# Substitutions in a nanobody directed at a barstar family protein

A tyrosine set among acidic side chains on a helix is the most distinctive residue of this site. The target is a barstar family protein from Brevundimonas sp., possibly a single domain of it, and the binder is a nanobody (VHH). All structures and binding effects here are computed estimates that await experimental confirmation.

Target sequence: MPLRLEIESGKIDGLEDVHDLVAELPGLPIWFGRNLDALSELAYFVKEPLDIVLINSSALERRLGRRDYKALMSTLEDIRDSPNDDPNWQPVTLTLTPLRR

Starting nanobody: QVQLQESGGGLVQAGGSLRLSCAASGSLFEIYNTGWYRQAPGKEREFVATIYSNGEAAYADSVKGRFTISRDNAKNTVYLQMNSLKPEDTAVYYCAVVVRDPSGRRRRKRYWGQGTQVTVSS

In silico complex, binder last:
Amino acid sequence: MPLRLEIESGKIDGLEDVHDLVAELPGLPIWFGRNLDALSELAYFVKEPLDIVLINSSALERRLGRRDYKALMSTLEDIRDSPNDDPNWQPVTLTLTPLRR
Amino acid sequence: QVQLQESGGGLVQAGGSLRLSCAASGSLFEIYNTGWYRQAPGKEREFVATIYSNGEAAYADSVKGRFTISRDNAKNTVYLQMNSLKPEDTAVYYCAVVVRDPSGRRRRKRYWGQGTQVTVSS
């Protein structure tokens, strides 16, 4: 079963809330860094394929502010689009759900 | 486009110390992090330590307190000081750097060195 990282915009007031959600992923080492550089390597450190879901994603920029939003989205897109030739790098899916479900 | 050269490996007795160096050259537009990984015979490559762009470091539990990662930005070089070495630390040590992809898309690309052997004898 893939791991699921749900980023619900209504519950996000800053990047620290995103890092809290990442830290809750099963099997992620407790020393995993709480910063975007560490996040960009998430697929290397999880033990299973990873589904990242942004819920109500059209609101996320307002919740984070423009700078943090752009930094987060760039990081998540890098995870999705990274070359996958390292045997430890798990497959990643990024899904944006623009409206609340 | 990015070349990494590890050095500093060798044979050392248990309890000894070694300092590994990872010198980076080439198209170094923006370095996001530099880290050390290791692979013992018959085992998967495992994380050892990394230093992030903000200067913070993270360590695997098995090396915490014994290994220290540091960076010299003027030389584009990252060091791994390994103290209190154990036979279990025997492995090929690889440096890896994550940089902005110079092909221009904002993607991050990881580059690997060719490795340096560390052998810890009892």
């Amino acid at each position: 079963m893939p791991l699921r990282l749900e980023i619900e915009s209504g519950k996000i007031d800053g990047l620290e809330d995103v890092h809290d959600l990442v830290a809750e992923l099963p099997g992620l080492p407790i020393w995993f860094g709480r910063n975007l550089d560490a996040l960009s390597e998430l697929a290397y450190f999880v033990k299973e394929p990873l589904d990242i879901v942004l819920i109500n994603s059209s609101a996320l920029e307002r919740r984070l502010g423009r700078r943090d939003y752009k930094a987060l989205m760039s990081t998540l897109e890098d995870i999705r689009d990274s070359p996958n030739d390292d045997p430890n790098w798990q497959p990643v899916t990024l899904t944006l759900t623009p409206l609340r479900r | 486009q990015v070349q990494l050269q590890e050095s500093g490996g060798g044979l050392v007795q248990a309890g000894g110390s070694l300092r590994l160096s990872c010198a980076a050259s080439g198209s170094l537009f923006e370095i996001y992090n530099t880290g050390w990984y290791r692979q013992a015979p018959g085992k998967e490559r495992e994380f050892v330590a990394t230093i992030y762009s903000n200067g913070e470091a993270a360590y695997a539990d098995s090396v915490k307190g014994r290994f220290t990662i540091s960076r010299d930005n003027a030389k584009n070089t990252v060091y791994l000081q390994m103290n209190s070495l154990k036979p279990e630390d025997t492995a090929v040590y690889y440096c890896a750097v994550v940089v902005r992809d110079p092909s221009g898309r904002r993607r991050r690309k990881r580059y690997w060195g060719q490795g340096t052997q560390v052998t810890v004898s009892s």

The target's helices contribute that tyrosine, Tyr44, along with Phe45, Ser40 and the acidic Asp37, Glu41, Asp78 and Asp81. Its loops supply Trp31 to Asn35, Ser82 to Asn84, Asp86 and Asn88. Numbering is sequential along each chain rather than by an antibody scheme.

Each design is made from the best one so far, called the reference, and compared with it. The first reference is the starting nanobody, which has no reliably modelled position on the target.

## The three CDR loops

The Y32N/A58D change is predicted to hurt binding. It trades an aromatic ring in CDR1 for a small amide and adds a carboxylate to CDR2. Neither this design nor the reference settles on the target, so contacts cannot explain the result.

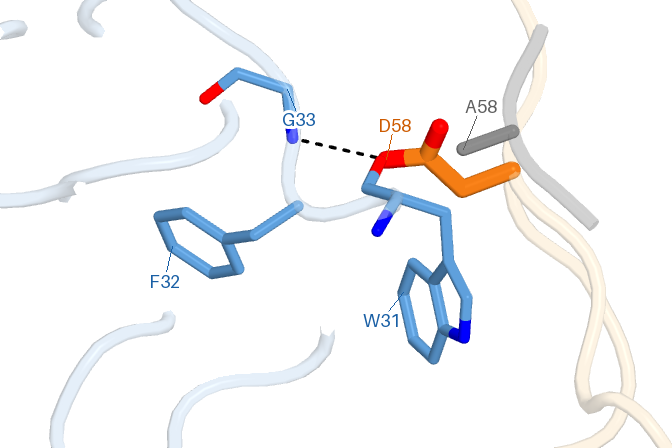
A58D near target Trp31, Phe32 and Gly33, with the old side chain gray, the new one orange and the target's residues blue, as in all close-ups. Throughout, dashed lines are the polar contacts of just the one model drawn; the discussion ignores those that don't recur across predictions.

Modelling indicates that Y52E weakens the interface with the target. A CDR2 tyrosine becomes a glutamate, and the placement stays uncertain. Added negative charge is a plausible liability against an acidic site, although the loss of the ring could matter as much.

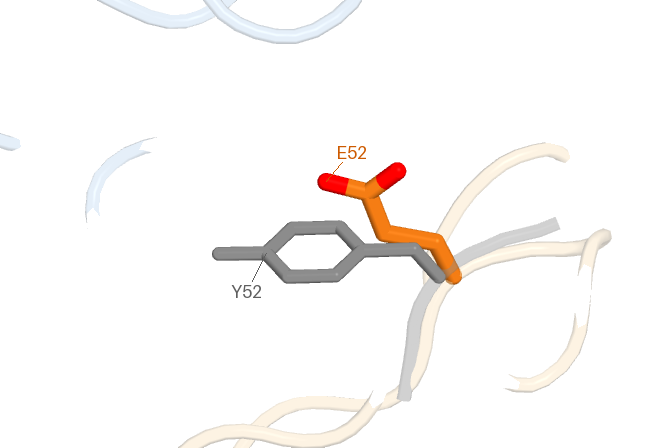
Y52E, with the old binder laid onto the new pose and no target residue close enough to draw.

Y52S/R110F seems to diminish predicted affinity. The pair shrinks the same CDR2 side chain and replaces a CDR3 arginine with an uncharged ring. No dependable pose emerges, and the two effects cannot be separated.

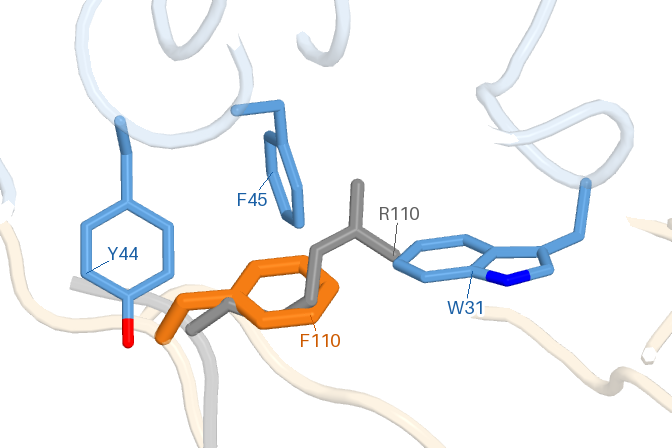
R110F near target Trp31, Tyr44 and Phe45, with the old binder laid onto the new pose.

The Y52D change is also expected to hurt binding, again with no trustworthy contacts to examine. A short acid, like the longer one, appears to be a poor stand-in for the binder's Tyr52.

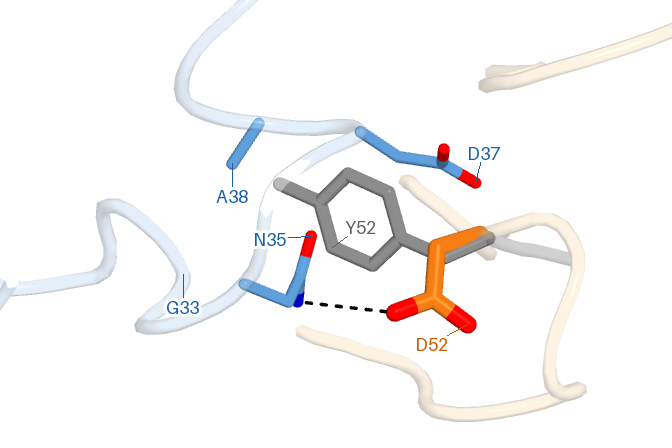
Y52D near target Gly33, Asn35, Asp37 and Ala38.

By computation, R110S weakens the interface. The pose remains unresolved, but this substitution stands alone, which suggests that the charge or reach of the binder's Arg110 is useful.

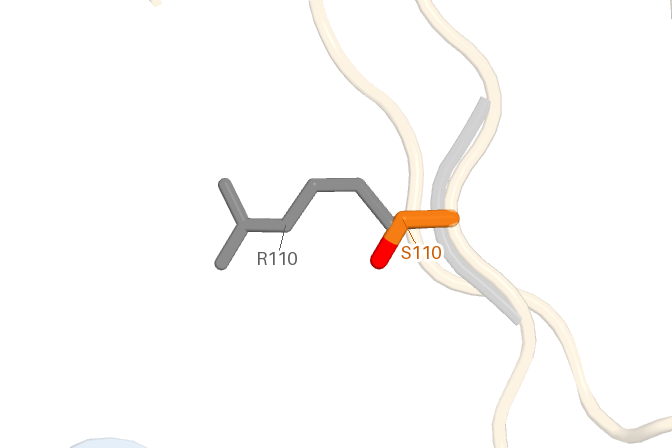
R110S, with the old binder laid onto the new pose and no target residue within drawing distance.

Y52R/Y59T appears to lower modelled affinity. Both CDR2 tyrosines are lost, and the nanobody still lacks a defined position. A positive charge might seem suited to this target, yet it does not make up for the changes in this pair.

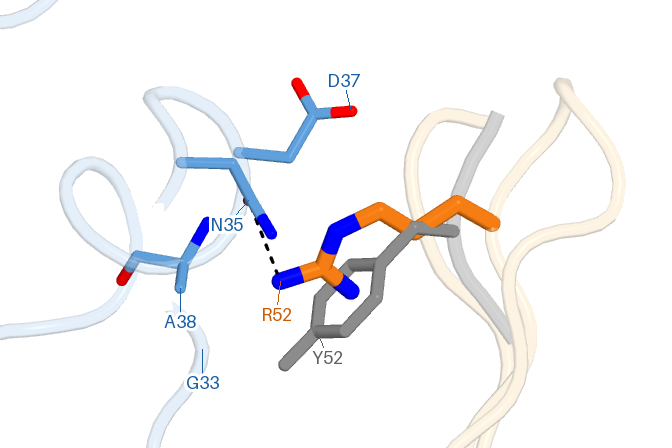
Y52R beside target Gly33, Asn35, Asp37 and Ala38.

The Y52R/R108F change is predicted to impair binding. In effect it exchanges an aromatic residue and a cation between CDR2 and CDR3, leaving the net charge unchanged. There is no reliable interface from which to read a cause.

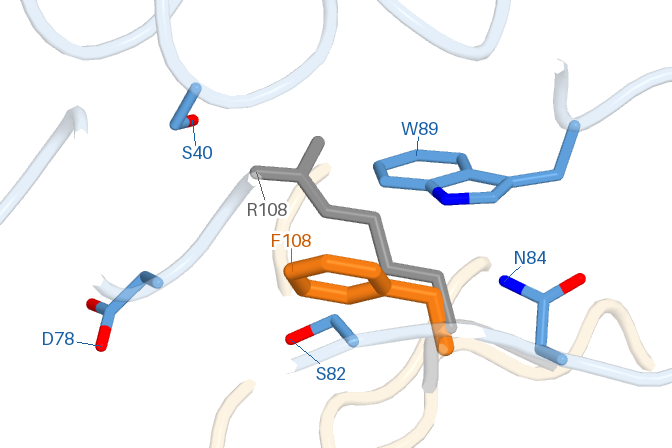
R108F among target Ser40, Asp78, Ser82, Asn84 and Trp89, with the old binder laid onto the new pose.

The model has N33Y weakening the interface. A large ring replaces a small amide in CDR1. It may be too bulky for the position, but with the pose undetermined this is conjecture.

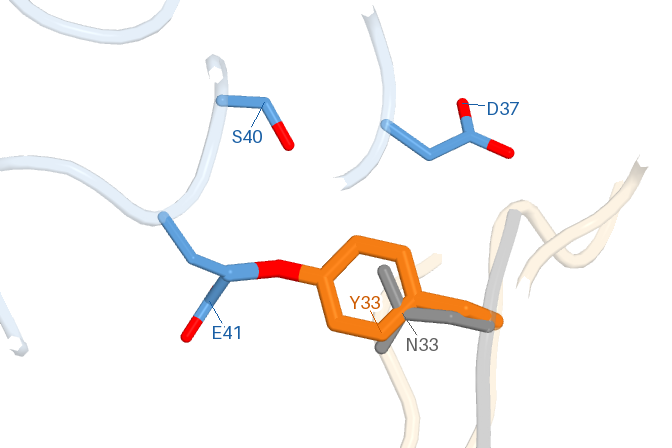
N33Y near target Asp37, Ser40 and Glu41.

N33Q seems to leave predicted affinity about where it is. Glutamine keeps the amide and extends it by a methylene group, and the binder's Gln33 just grazes target Asp37 and Glu41. Such light contact evidently adds little, and the starting nanobody remains the reference.

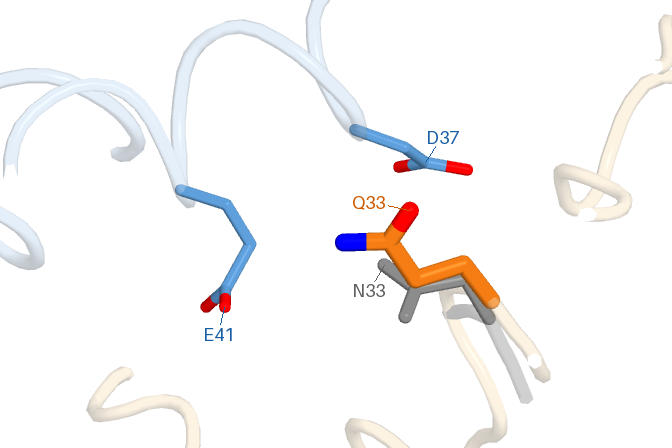
N33Q beside target Asp37 and Glu41.

## CDR3 and the surface facing it

The R108F change, made alone, is computed to hurt binding. Replacing this CDR3 arginine with a rigid aromatic ring gives no settled pose, so the structure offers no explanation.

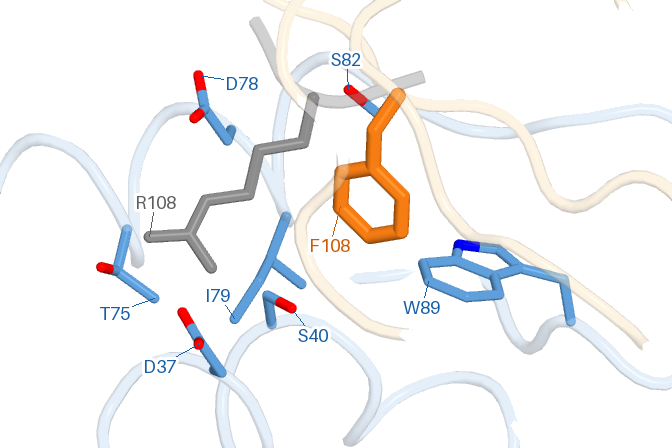
R108F among target Asp37, Ser40, Thr75, Asp78, Ile79, Ser82 and Trp89.

Modelling indicates that R108I greatly strengthens the interface. The nanobody now takes up a defined position, with its Ile108 resting against target Ser40, Asp78, Ile79 and Trp89. The backbone of the same residue forms hydrogen bonds to target Ser82 and Asn84.

Removal of the charge is unlikely to be the whole reason, since phenylalanine removes it too. More probably, a compact, branched hydrocarbon fits this partly nonpolar recess better than either a long cation or a broad ring. This design becomes the reference.

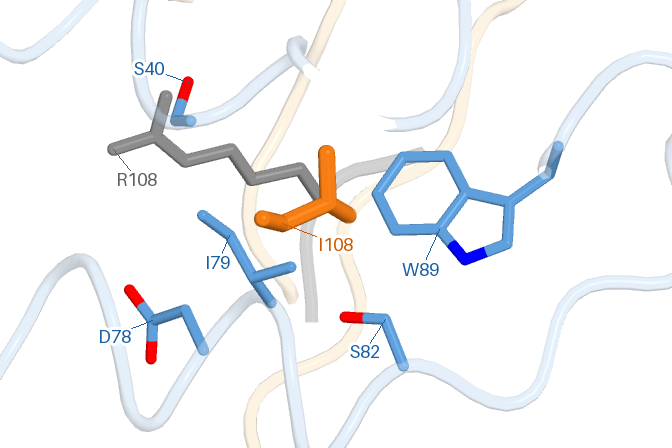
R108I among target Ser40, Asp78, Ile79, Ser82 and Trp89, with the old binder laid onto the new pose.

R105F/R106P seems to enhance predicted affinity. In the reference, the binder's Arg105 has no persistent partner and its Arg106 only brushes target Asp81 and Ser82. Afterwards, Phe105 lies against target Pro83, and Pro106 against target Ser82.

Aromatic rings often pack well on proline, and a proline in the binder may stiffen CDR3. Either could contribute, and both substitutions are carried forward. Even beside acidic residues, arginines that form no salt bridge can apparently be spared.

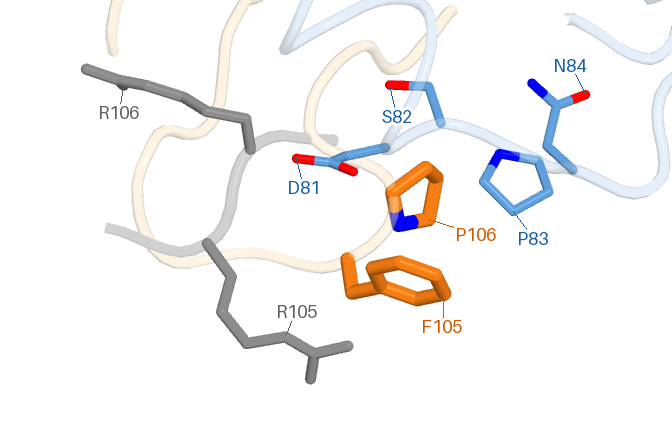
R105F/R106P along target Asp81, Ser82, Pro83 and Asn84, with the old binder laid onto the new pose.

The V98F/F105R change is expected to make little difference to binding. The binder's Val98 touches only target Glu41, whereas Phe98 also reaches Tyr44 and Phe45. The restored Arg105 lies against target Asp81, giving up the contact that phenylalanine makes with Pro83.

Elsewhere, the binder's Tyr32 gains a hydrogen bond to target Ser40 and contact with Glu41, while its Ile108 loses touch with target Ile79. Gains and losses may cancel, and the reference is unchanged.

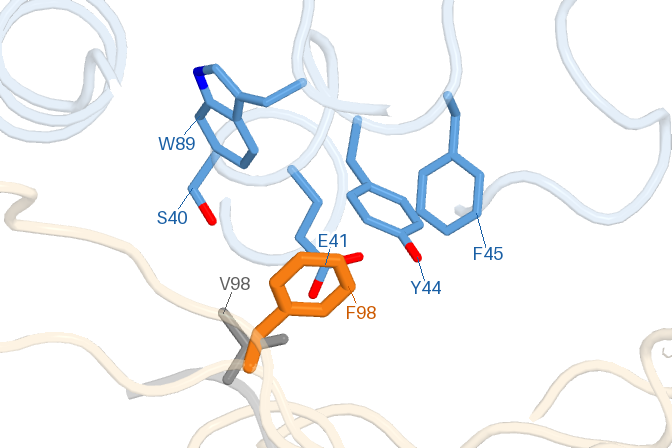
V98F facing target Ser40, Glu41, Tyr44, Phe45 and Trp89.

By computation, V98F/K109R strengthens the interface. The binder's Phe98 extends beyond valine's contact with target Glu41 to meet Tyr44, Phe45 and Trp89. Its Lys109 has no regular partner, and Arg109 only skims target Asn84. The aromatic packing is therefore the likelier source of the gain, although V98F is never tested alone.

The surrounding contacts shift as well. The binder's Tyr32 again engages target Ser40 and Glu41, and its Arg100 forms a salt bridge with target Asp37. In exchange, binder Tyr52, Ser53 and Ile108 lose contacts with target Gly33, Asp37 and Ser40, respectively. Both substitutions enter the reference.

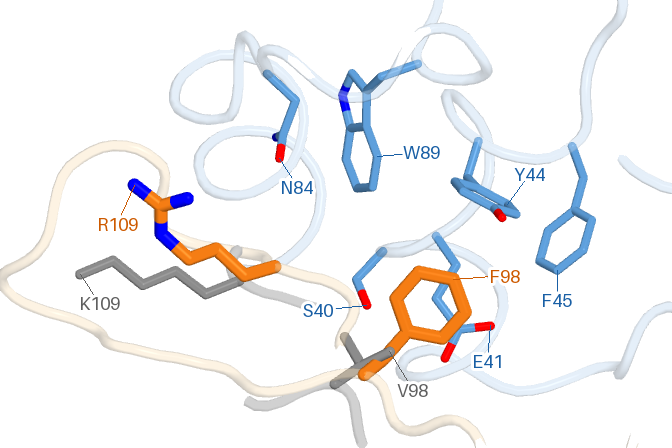
V98F/K109R with target Ser40, Glu41, Tyr44, Phe45, Asn84 and Trp89.

## The Asp37 to Phe45 helix and its neighbouring loops

Y32L/N33S appears to raise modelled affinity. The binder's Tyr32 lies against target Asp37 and Glu41 and hydrogen-bonds to Ser40, while Leu32 keeps only the Asp37 contact. Binder Ser33 preserves asparagine's hydrogen bond to target Glu41 but not its packing.

Although CDR1 touches less, CDR2 recovers its hydrogen bonds, from binder Tyr52 to the backbone of target Gly33 and from the backbone of binder Ser53 to target Asp37. The binder's Arg100 leaves target Asp37 and Ser40 for Asp78, and its Ile108 loses the backbone bond to target Asn84. One reading is that smaller CDR1 side chains let the neighbouring loops sit better. The pair is retained, with neither member individually credited.

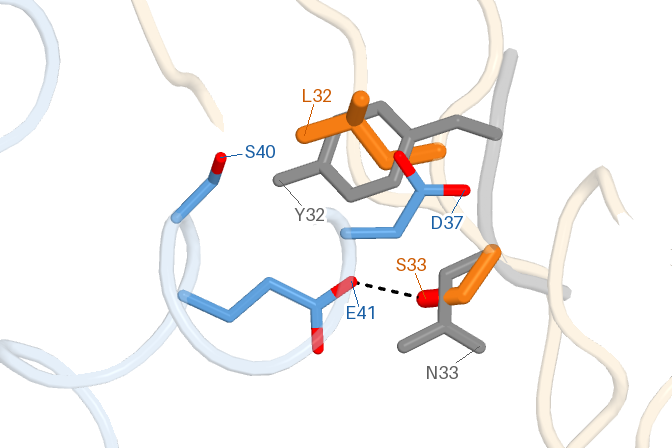
Y32L/N33S against target Asp37, Ser40 and Glu41.

The Y52F/R110D change is predicted to hurt binding severely. In the reference, the binder's Tyr52 lies across target Gly33, Asn35 and Ala38 and hydrogen-bonds to the Gly33 backbone. Its Arg110 rests on target Tyr44, forms a salt bridge with Asp86 and hydrogen-bonds to Asn88.

With both replaced, the defined pose disappears. Phenylalanine lacks the tyrosine hydroxyl, and aspartate would put a negative charge where a cation pairs with target Asp86. Either defect could be responsible.

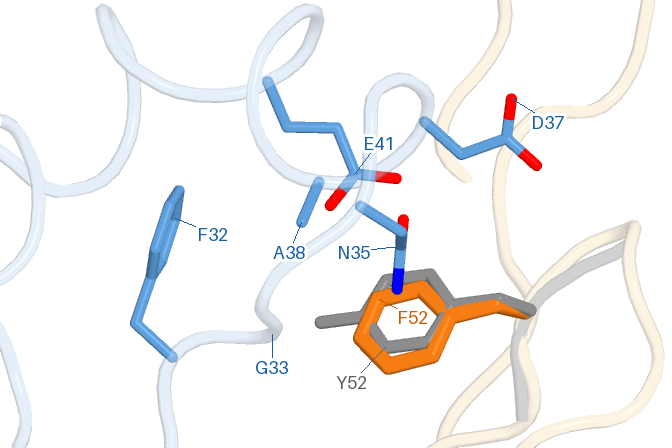
Y52F near target Phe32, Gly33, Asn35, Asp37, Ala38 and Glu41, with the variant laid onto the earlier design's pose.

The model has L32D/F98N weakening the interface by a wide margin. The binder's Asp32 keeps leucine's contact with target Asp37 and adds a hydrogen bond to Ser40, but it brings like charges close together. Binder Asn98 touches and hydrogen-bonds to target Glu41, abandoning the phenylalanine's contacts with Tyr44 and Phe45.

Binder Ile108 and Arg110 also lose their hydrogen bonds to target Tyr44 and Asn88, respectively. New contacts from binder Arg100 to target Thr75 and from Ile108 to target Ile79 do not rescue the design. The added hydrogen bonds seem a poor return for charge repulsion and lost aromatic packing.

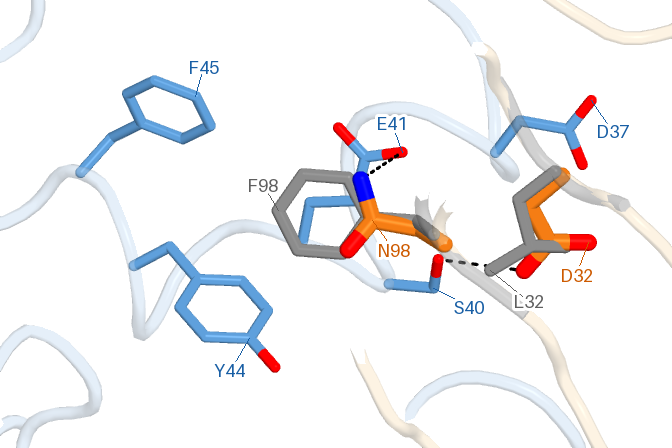
L32D/F98N with target Asp37, Ser40, Glu41, Tyr44 and Phe45.

Y52K/F98Y seems to diminish predicted affinity sharply, and the nanobody can no longer be placed reliably. Lysine removes the ring that covers target Gly33, Asn35 and Ala38. Tyrosine at binder position 98 adds a hydroxyl to the ring that meets target Glu41, Tyr44 and Phe45, where it might be hard to accommodate. The loss cannot be assigned to either substitution.

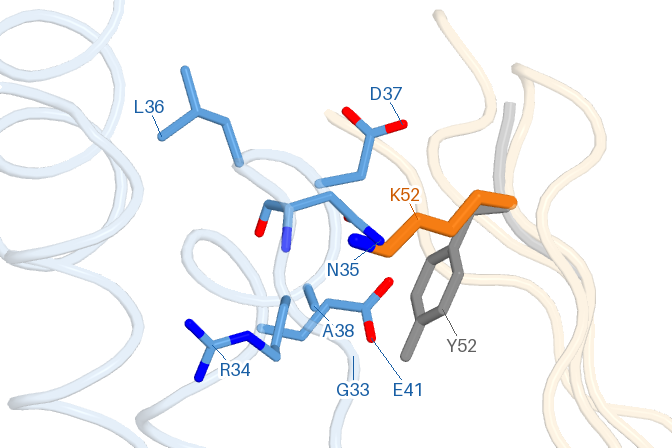
Y52K near target Gly33 to Ala38 and Glu41, with the variant laid onto the earlier design's pose.

The Y52D/F98I change is expected to cost a great deal of binding strength. The binder's Ile98 still reaches target Glu41, Tyr44 and Phe45, but its Asp52 makes only glancing contact with target Asn35, losing the tyrosine's packing and its bond to Gly33. Binder Glu56 also loses its hydrogen bond to target Asn35.

In CDR3, Ile108 gains contact with target Trp89, and a backbone hydrogen bond to target Tyr44 passes from Ile108 to Arg110. The contacts point mainly to position 52, consistent with the earlier result for Y52D alone, though a cost from isoleucine is not excluded.

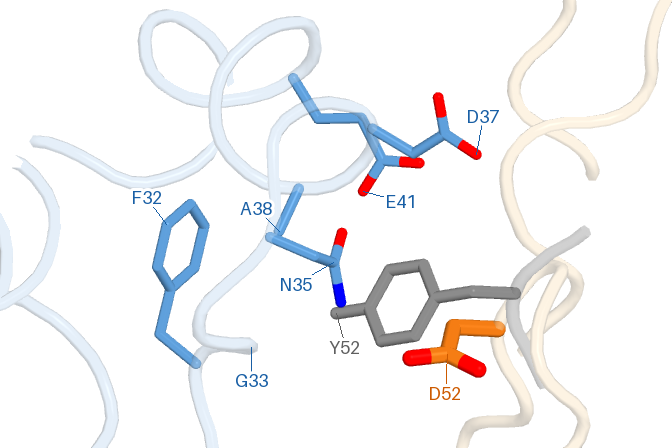
Y52D near target Phe32, Gly33, Asn35, Asp37, Ala38 and Glu41.

## The whole interface

The best design overall carries Y32L/N33S/V98F/R105F/R106P/R108I/K109R. It is predicted to bind far better than the starting nanobody, and its interface is modelled with confidence.

Its sequence: QVQLQESGGGLVQAGGSLRLSCAASGSLFEILSTGWYRQAPGKEREFVATIYSNGEAAYADSVKGRFTISRDNAKNTVYLQMNSLKPEDTAVYYCAVFVRDPSGFPRIRRYWGQGTQVTVSS

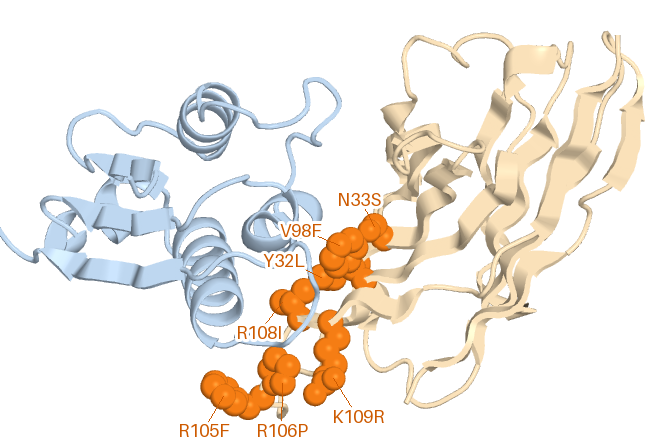
The whole final complex, with the target pale blue, the binder pale orange and the side chains that differ from the start as orange spheres.

The predictions favor nonpolar side chains of suitable shape at particular points on this acidic surface. The clearest case is isoleucine at binder position 108, which in the final model sits against target Ser40, Asp78 and Ser82 and makes backbone hydrogen bonds to Tyr44 and Ser82. Paired substitutions also support binder Phe98 against target Tyr44 and Phe45, and binder Phe105 and Pro106 along the target's Ser82 to Asn84 loop.

Positive charge is favored where it has a partner: binder Arg110 pairs with target Asp86, Arg100 with Asp78, and Arg107 with Asp78 and Asp81. Of these arginines, only Arg110 is tested by substitution.

In CDR2, the predictions favor keeping Tyr52, with its ring and hydroxyl, since every design that replaces it fares worse. The untested binder residues Ser53, Glu56 and Phe47 add contacts with target Asp37, Asn35 and Trp31, respectively. In CDR1, they favor the smaller Leu32 against target Asp37, together with Ser33 as a hydrogen-bond donor to target Glu41.

The computed results argue against aromatic rings at binder positions 33 and 108 and against removing Arg110. Less directly, they discourage an acid at position 32, beside target Asp37, and a small polar residue at position 98, where the target offers aromatic packing.